The target is the hydrogenase maturation factor HypA from Methylococcaceae.

Target sequence: MHELSLCQGILDTLETESRKQNFHRVRSVQLEIGALSGVDEEALRFGWEAVSPATLAAGSVLDIVRIPGSAWCFDCQDTVQVEQYYDPCPRCQGHKLQVNGGEQLKIKQLEVE

Starting nanobody, numbered sequentially along the chain: QVQLVESGGGLVQPGGSLRLSCVDSRSGFSIYHANWYRQAPGKERELVAALSSGGRTNYADSVKGRFTISRDNAKNTVYLQMRDLKPEDTAVYYCNLELRGNYFPDPWGQGTQVTVSS

This is the structural model for those sequences.
Amino acid sequence: MHELSLCQGILDTLETESRKQNFHRVRSVQLEIGALSGVDEEALRFGWEAVSPATLAAGSVLDIVRIPGSAWCFDCQDTVQVEQYYDPCPRCQGHKLQVNGGEQLKIKQLEVE
Amino acid sequence: QVQLVESGGGLVQPGGSLRLSCVDSRSGFSIYHANWYRQAPGKERELVAALSSGGRTNYADSVKGRFTISRDNAKNTVYLQMRDLKPEDTAVYYCNLELRGNYFPDPWGQGTQVTVSS
Repeated sequence: MHELSLCQGILDTLETESRKQNFHRVRSVQLEIGALSGVDEEALRFGWEAVSPATLAAGSVLDIVRIPGSAWCFDCQDTVQVEQYYDPCPRCQGHKLQVNGGEQLKIKQLEVE
Repeated sequence: QVQLVESGGGLVQPGGSLRLSCVDSRSGFSIYHANWYRQAPGKERELVAALSSGGRTNYADSVKGRFTISRDNAKNTVYLQMRDLKPEDTAVYYCNLELRGNYFPDPWGQGTQVTVSS
């Protein structure tokens, strides 16, 4: 259900972009899925198969790259990798962290006609 | 590409104040996270202030109590109020906004120079 809504959101974005850049078909979509996003890759692929027929993305290839979660550690003054929200800093075990990456799904690349 | 526009930098004396602004020209997106980074010559970029979607703020120890991050949702603008400025605050300040509903990468701006010298 959540992933189905994401697929529809991606399609809506592609439709808008197609009008701006005057393309009519999407051959492939490369997505970055953040580890902290809560997005299930298999569910997303299933949703894409369900929503993409009869659209500009019909038959398109969905290429998925997973991106780790990242956070700024104020104590270390550096970016560290995190696997979950609320994990302590893996370097200092402190909790003064600000998540700054891996929270969302993003379109990295499109192949269009 | 759409760029963020930072403004409000300048030359100030120690103890002075400045308010930096960050405006994103893209309509239809809401701010999920807002961050202010700074980079002094010869140093790595550091996060100095962050504002999360729930309103929680975080500050580097070096600026806590002197800097305040805030936003005006009606103007889609983020601010960094800097008070009691010190020479070590001299840097280029960059705004970084993470936008909800934007599936394309978020851009960085050119930054705004803050120089604190007597």

All the structures and binding effects that follow are predicted by computation, and none has been measured.

## Mutant 1: position 104

Q: The binder's F104, in CDR3, rests against target T13, E17 and I107 and has a backbone hydrogen bond to K106. What follows from F to H at position 104?

A: The edit is predicted to be strongly deleterious, and no reliable bound arrangement emerges. Histidine is probably too polar for this patch. The starting design remains the current lead.

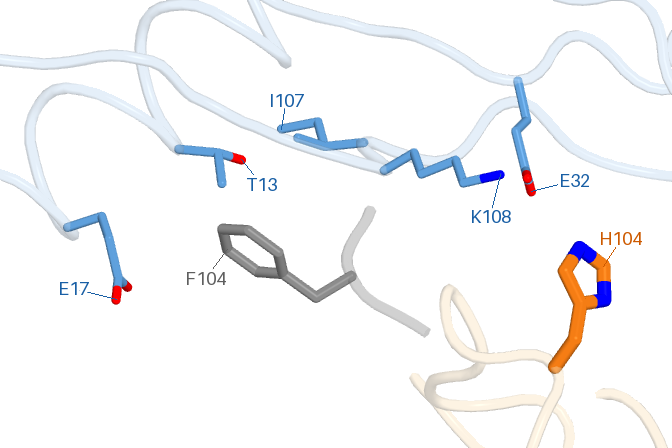
F to H at position 104, overlaid on the earlier pose, with the old side chain gray, the new one orange, and target residues including T13, E17 and I107 blue. In every panel, a dashed line is a polar contact in that particular model; a bond that most other predictions lack is treated as absent in the text.

## Mutant 2: position 103

Q: The binder's Y103 lies against target G9, L105 and I107, and its backbone hydrogen-bonds to that of I107. How does Y to Q at position 103 fare?

A: It is predicted to be strongly deleterious and is dropped. The binder cannot be placed with confidence, which suggests that a flexible, polar amide suits this nonpolar site poorly.

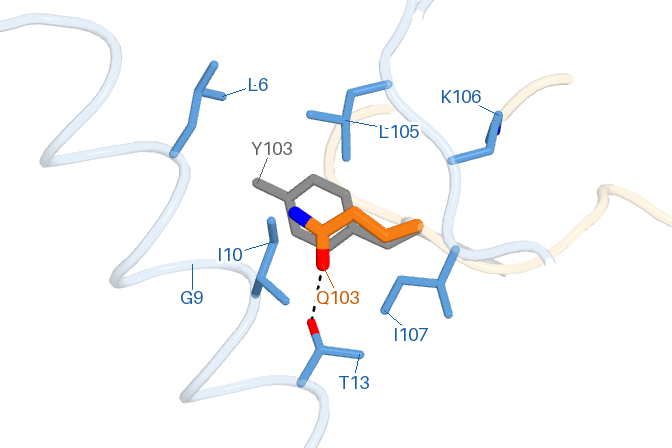
Y to Q at position 103, beside target G9, L105 and I107.

## Mutant 3: positions 103 and 104

Q: Both of those binder rings touch target I107. What about Y to F at position 103 together with F to L at position 104?

A: The pair is predicted to be beneficial and becomes the current lead. F103 keeps the tyrosine's contacts and adds target L6 and I10. L104 stays against target T13 and E17 but loses I107 and, in this model, the bond to K106. A ring without a hydroxyl may sit better between the target's helix and strand, though neither edit is tested alone.

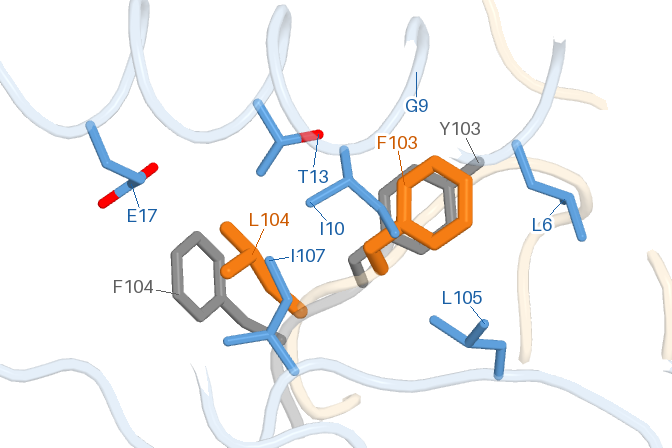
Y to F at position 103 and F to L at position 104, with target L6, I10, T13, E17 and I107.

## Mutant 4: position 103

Q: The binder's F103 now touches target L6, G9, I10, L105 and I107. What does F to I at position 103 do?

A: This edit is predicted to be deleterious, so F103 stays. Isoleucine keeps the backbone pairing and reaches target T13 but loses L6 and G9, while other binder residues gain backbone hydrogen bonds to target K96 and Q104. Since both side chains are hydrophobic, shape may be what separates them.

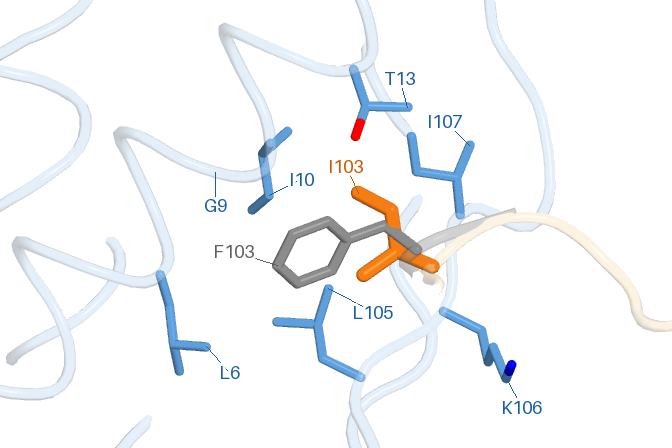
F to I at position 103, among target L6, G9, I10 and T13.

## Mutant 5: positions 33, 54 and 59

Q: The binder's H33 hydrogen-bonds to target E103, its G54 has no lasting contact, and its Y59 grazes target F74. What comes of H to L at position 33, G to D at position 54 and Y to M at position 59?

A: Together they are predicted to be beneficial, and all three enter the current lead. L33 lightly touches target Q98, V99, N100 and E103, while D54 and M59 add no contacts. Binder N58 gains a hydrogen bond to the backbone of target L97, and binder S52 loses one to target Q98. These shifts do not clearly explain the gain.

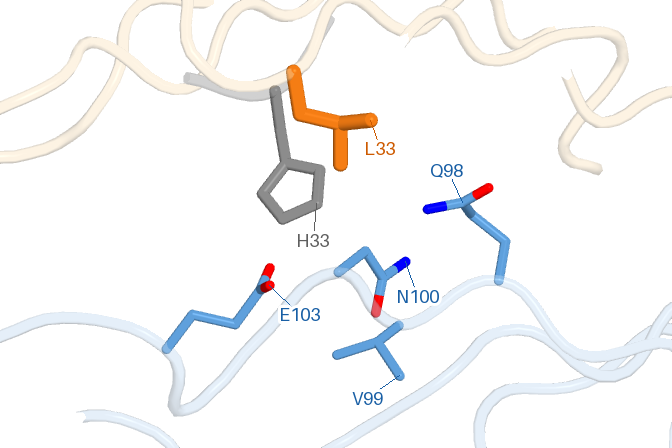
H to L at position 33, near target Q98, V99, N100 and E103.

## Mutant 6: positions 32, 104 and 106

Q: In the current lead, Y32 leans on and hydrogen-bonds to target E103, and L104 meets target T13 and E17. Target K106 bonds to the backbone of binder L104 and forms a salt bridge with binder D106. What happens with Y to V at position 32, L to Y at position 104 and D to E at position 106?

A: The mutant is predicted to be strongly deleterious and is set aside. With no dependable model of the complex, the blame cannot be apportioned.

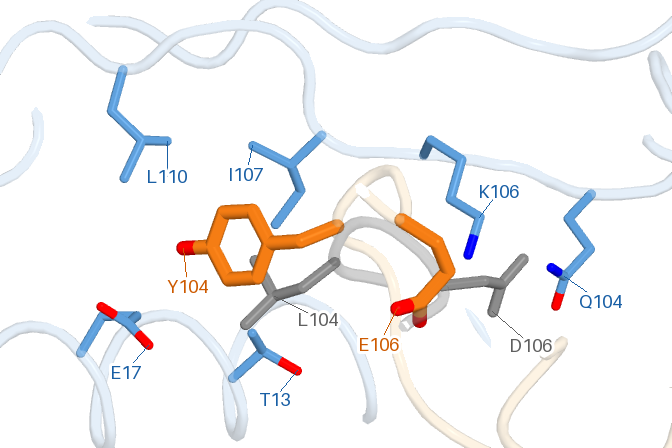
L to Y at position 104 and D to E at position 106, with target T13, E17 and K106.

## Mutant 7: positions 33, 101 and 103

Q: Binder L33 skims the target around N100, binder G101 brushes target Q104, and binder F103 sits between helix and strand. How do L to M at position 33, G to S at position 101 and F to Y at position 103 fare?

A: They are predicted to be strongly deleterious, and none is kept. M33 settles against target N100, S101 adds no contact, and Y103 loses target I10. Binder N58 also loses its bond to target L97. The returning hydroxyl may contribute, but its share is unknown.

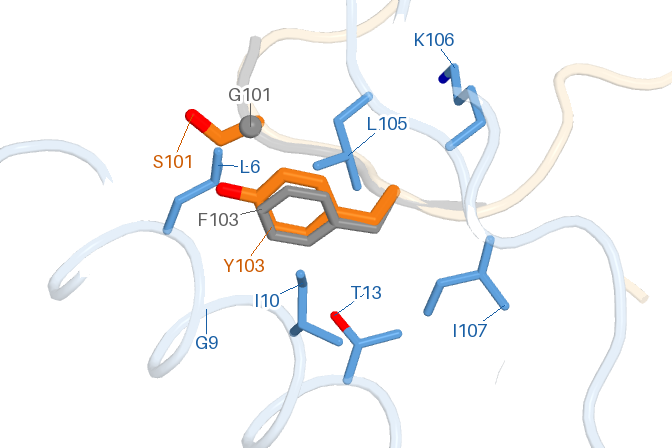
F to Y at position 103 and G to S at position 101, with target L6, I10, L105 and I107.

## Mutant 8: positions 33 and 104

Q: Binder L33 only grazes target E103 and its neighbours, and binder L104 rests on target T13 and E17. What about L to R at position 33 with L to F at position 104?

A: The combination is predicted to be deleterious, so the current lead stands. R33 forms a salt bridge with target E103, and F104 regains target I107. The contacts do not explain the loss, although a salt bridge need not repay the cost of stripping water from its charges.

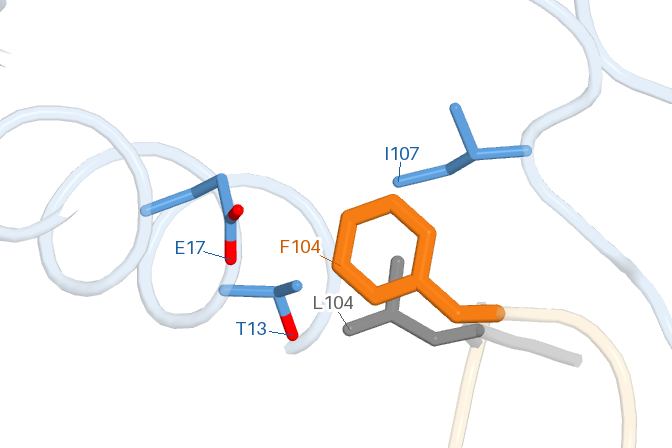
L to F at position 104, beside target T13, E17 and I107.

## Mutant 9: positions 32 and 103

Q: Binder Y32 bonds to target E103, and binder F103 touches target L6, G9, I10, L105 and I107. What results from Y to E at position 32 and F to V at position 103?

A: The pair is predicted to be neutral and is not adopted. E32 has no stable contact. V103 keeps the strand contacts and backbone pairing but trades target L6, G9 and I10 for T13. Given the isoleucine result, the contacts leave this unexplained. Either valine is tolerated or the edits offset each other.

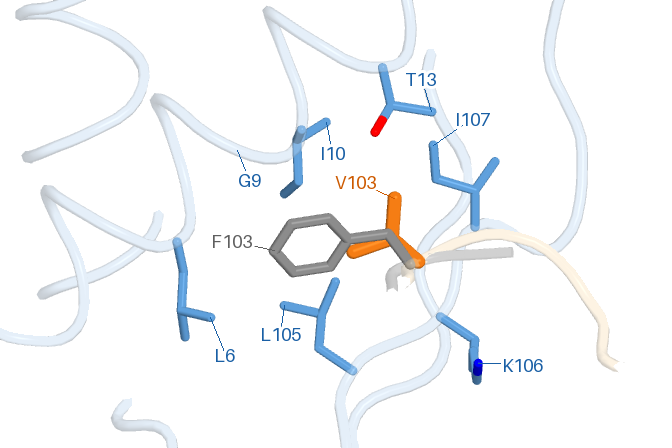
F to V at position 103, with target I10, T13, L105 and I107.

## Mutant 10: positions 32, 58 and 104

Q: Binder N58 touches target F74 and bonds to the backbone of L97, while binder Y32 engages target E103 and binder L104 meets the helix. What do Y to H at position 32, N to K at position 58 and L to Y at position 104 bring?

A: A strongly deleterious effect is predicted, and the mutant is dropped. H32 merely brushes target Q104, K58 keeps the asparagine's contacts and adds target Q98, and Y104 loses the backbone bond to target K106. Binder E46 also loses its bond to target Q77. Mutant 6 shares Y104, making it a suspect, though never an isolated one.

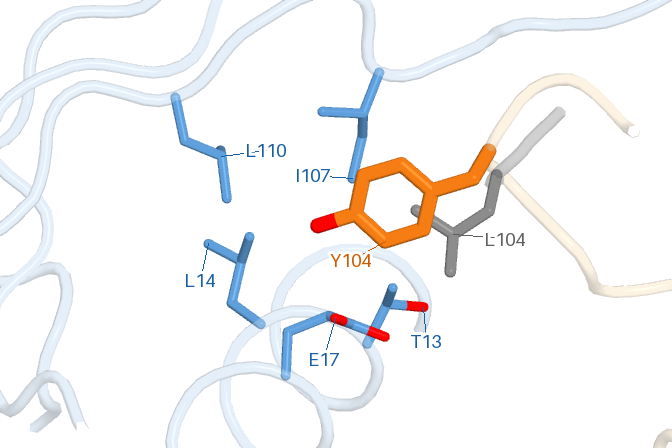
L to Y at position 104, among target T13, L14, E17 and I107.

## Mutant 11: position 56

Q: The binder's R56, in CDR2, makes no lasting contact with the target. What does R to S at position 56 do?

A: It is predicted to be neutral, and R56 is retained. Serine also stays clear of the target, which probably explains why. Elsewhere, binder Y32 gains a hydrogen bond to target Y85, and binder E46 loses one to target Q77.

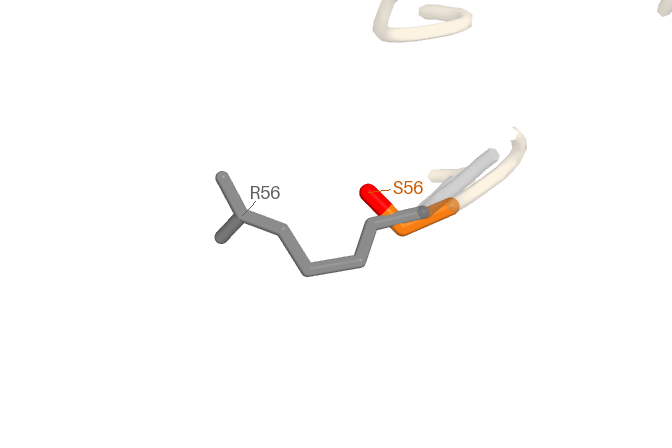
R to S at position 56, with no target residue near enough to draw.

## Mutant 12: positions 32, 102 and 106

Q: Binder Y32 bonds to target E103, and target K106 is held by the binder's N102 backbone and D106 side chain. What follows from Y to W at position 32, N to S at position 102 and D to F at position 106?

A: This set is predicted to be strongly deleterious and is discarded. W32 only skims target E103 and Q104. S102 keeps its backbone bond, but F106 makes no lasting contact, so target K106 loses its salt bridge, as well as its bond to binder L104. Leaving that lysine's charge unpaired is a plausible cause.

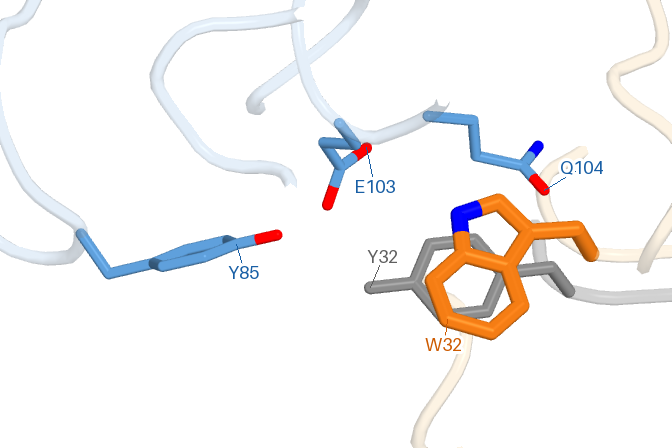
Y to W at position 32, near target Y85, E103 and Q104.

## Mutant 13: position 33

Q: Binder L33 makes only light contact with target Q98, V99, N100 and E103. How does L to F at position 33 fare?

A: The edit is predicted to be deleterious, so leucine stays. F33 presses against target N100 and E103, and binder S52 regains its bond to target Q98. However, binder Y32 and E46 lose their hydrogen bonds to target E103 and Q77, respectively. The larger ring may displace its neighbours.

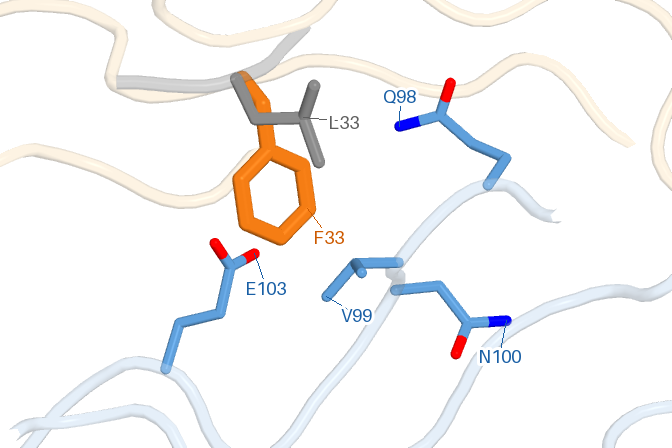
L to F at position 33, beside target Q98, V99, N100 and E103.

## Mutant 14: position 98

Q: The binder's E98, in CDR3, lies close to target E103. What comes of E to N at position 98?

A: It is predicted to be beneficial, and this mutant becomes the current lead. N98 hydrogen-bonds to the backbone of target N100. Binder Y32 now also touches and bonds to target Q104, and binder L33 settles against target Q98, although binder N58 loses its bond to target L97. The neutral amide probably relieves repulsion between the two carboxylates while supplying a hydrogen-bond donor.

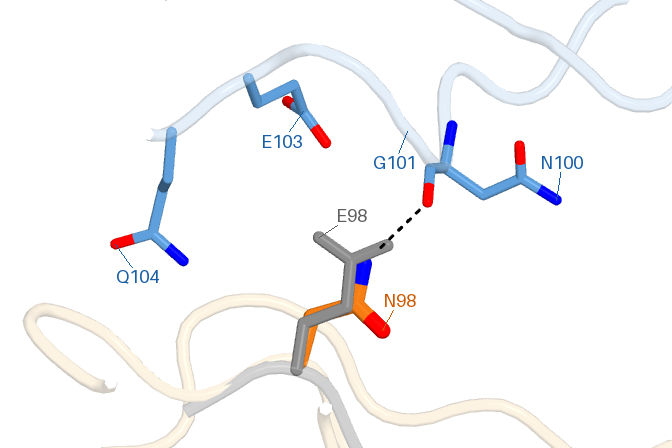
E to N at position 98, with target N100, G101, E103 and Q104.

## Mutant 15: positions 33, 98 and 102

Q: Binder L33 now rests on target Q98 and N100, binder N98 bonds to target N100, and the backbone of binder N102 bonds to target K106. What about L to N at position 33, N to E at position 98 and N to P at position 102?

A: The three are predicted to be strongly deleterious together, and none is kept. N33, E98 and P102 make hydrogen bonds to target E103, Q104 and the I107 backbone, respectively. But E98 again puts a negative charge beside target E103, and binder F103 loses target L6. These costs may outweigh the new bonds.

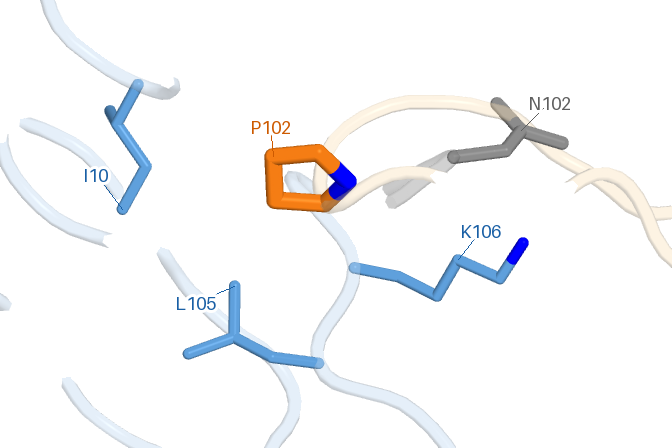
N to P at position 102, with the old binder overlaid on the new pose near target I10, L105 and K106.

## Mutant 16: position 103

Q: Binder F103 sets its ring between helix and strand and pairs its backbone with target I107. What does F to P at position 103 do?

A: Proline is predicted to be strongly deleterious, so F103 remains. No trustworthy complex emerges. Proline lacks a backbone NH and fits poorly in strands, so it probably disrupts the pairing that even valine preserves.

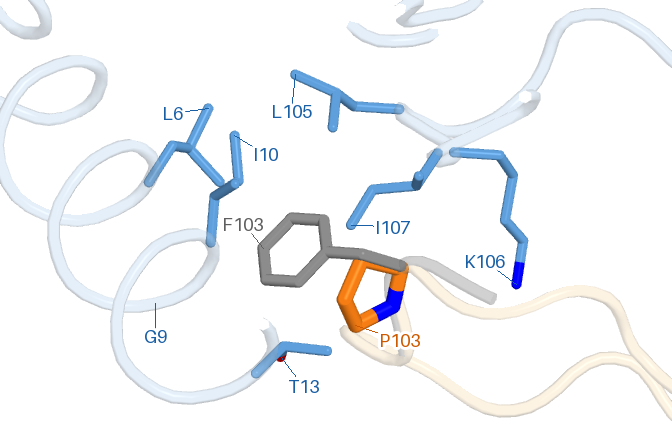
F to P at position 103, among target L6, I10, L105 and I107.

## Mutant 17: positions 100, 103 and 106

Q: Binder R100 grazes target Q104, binder F103 occupies the nonpolar site, and binder D106 pairs with target K106. How do R to L at position 100, F to W at position 103 and D to Q at position 106 fare?

A: They are predicted to be strongly deleterious, and the current lead stands. The binder's placement is uncertain. Tryptophan may be too bulky, and glutamine cannot form the salt bridge, but the edits cannot be judged separately.

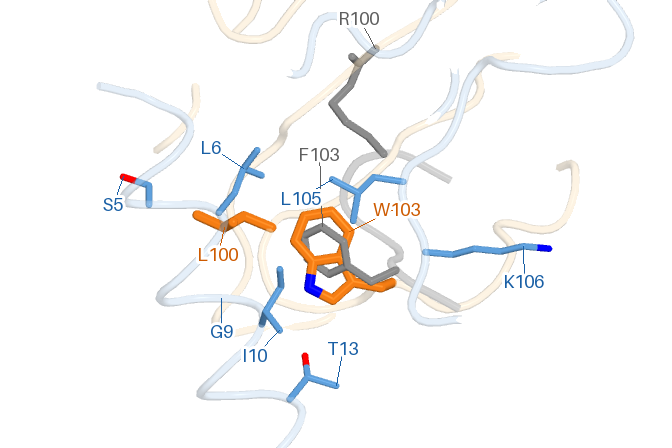
F to W at position 103 and R to L at position 100, with target L6, G9, I10 and L105.

## Mutant 18: positions 103 and 104

Q: Binder F103 reaches L6, G9 and I10 of the target helix, and binder L104 meets T13 and E17 farther along it. What follows from F to Y at position 103 with L to F at position 104?

A: Restoring the starting pair is predicted to be deleterious, and it is not kept. Y103 loses target L6, while F104 regains target I107. This agrees with mutant 3 and hints that the fit at position 103 matters more than extra contact at 104.

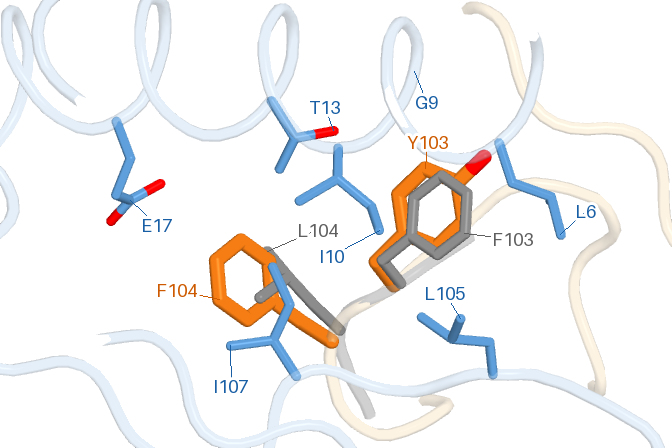
F to Y at position 103 and L to F at position 104, with target L6, T13, E17 and I107.

## What the predictions favor

The best design is mutant 14, which also carries the edits of mutants 3 and 5 and is predicted to be far better than the start.

Final sequence: QVQLVESGGGLVQPGGSLRLSCVDSRSGFSIYLANWYRQAPGKERELVAALSSDGRTNMADSVKGRFTISRDNAKNTVYLQMRDLKPEDTAVYYCNLNLRGNFLPDPWGQGTQVTVSS

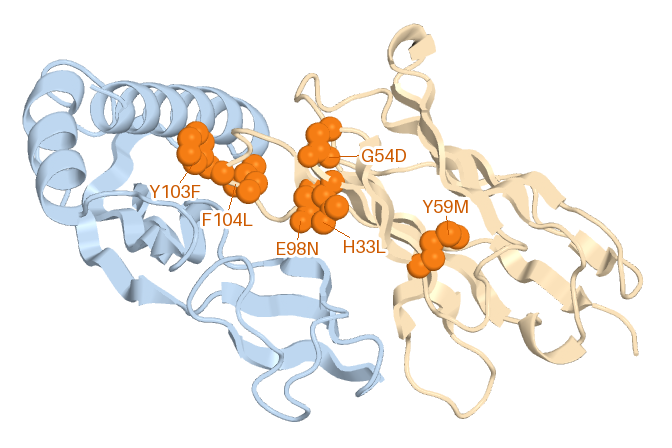
The final complex, with the target pale blue, the binder pale orange, and side chains that differ from the start as orange spheres.

The predictions favor a CDR3 whose backbone bonds to target Q104, K106 and I107. Phenylalanine at binder position 103 suits the nonpolar site between helix and strand, with leucine at 104 against target T13 and E17. Aspartate at 106 pairs with target K106, and every mutant replacing it fares much worse, though always alongside other edits.

Near target N100 and E103, the models favor neutral asparagine at binder position 98 and leucine over phenylalanine at 33. Binder Y32 adds hydrogen bonds there but may be replaceable. The binder's E46, L47, N58 and A60 cover the patch around target W72 and F74, and binder D61 pairs with target K96, though none of these is tested alone.

On the binder, the predictions argue against glutamine, proline or isoleucine at 103, histidine and possibly tyrosine at 104, and a negative charge at 98.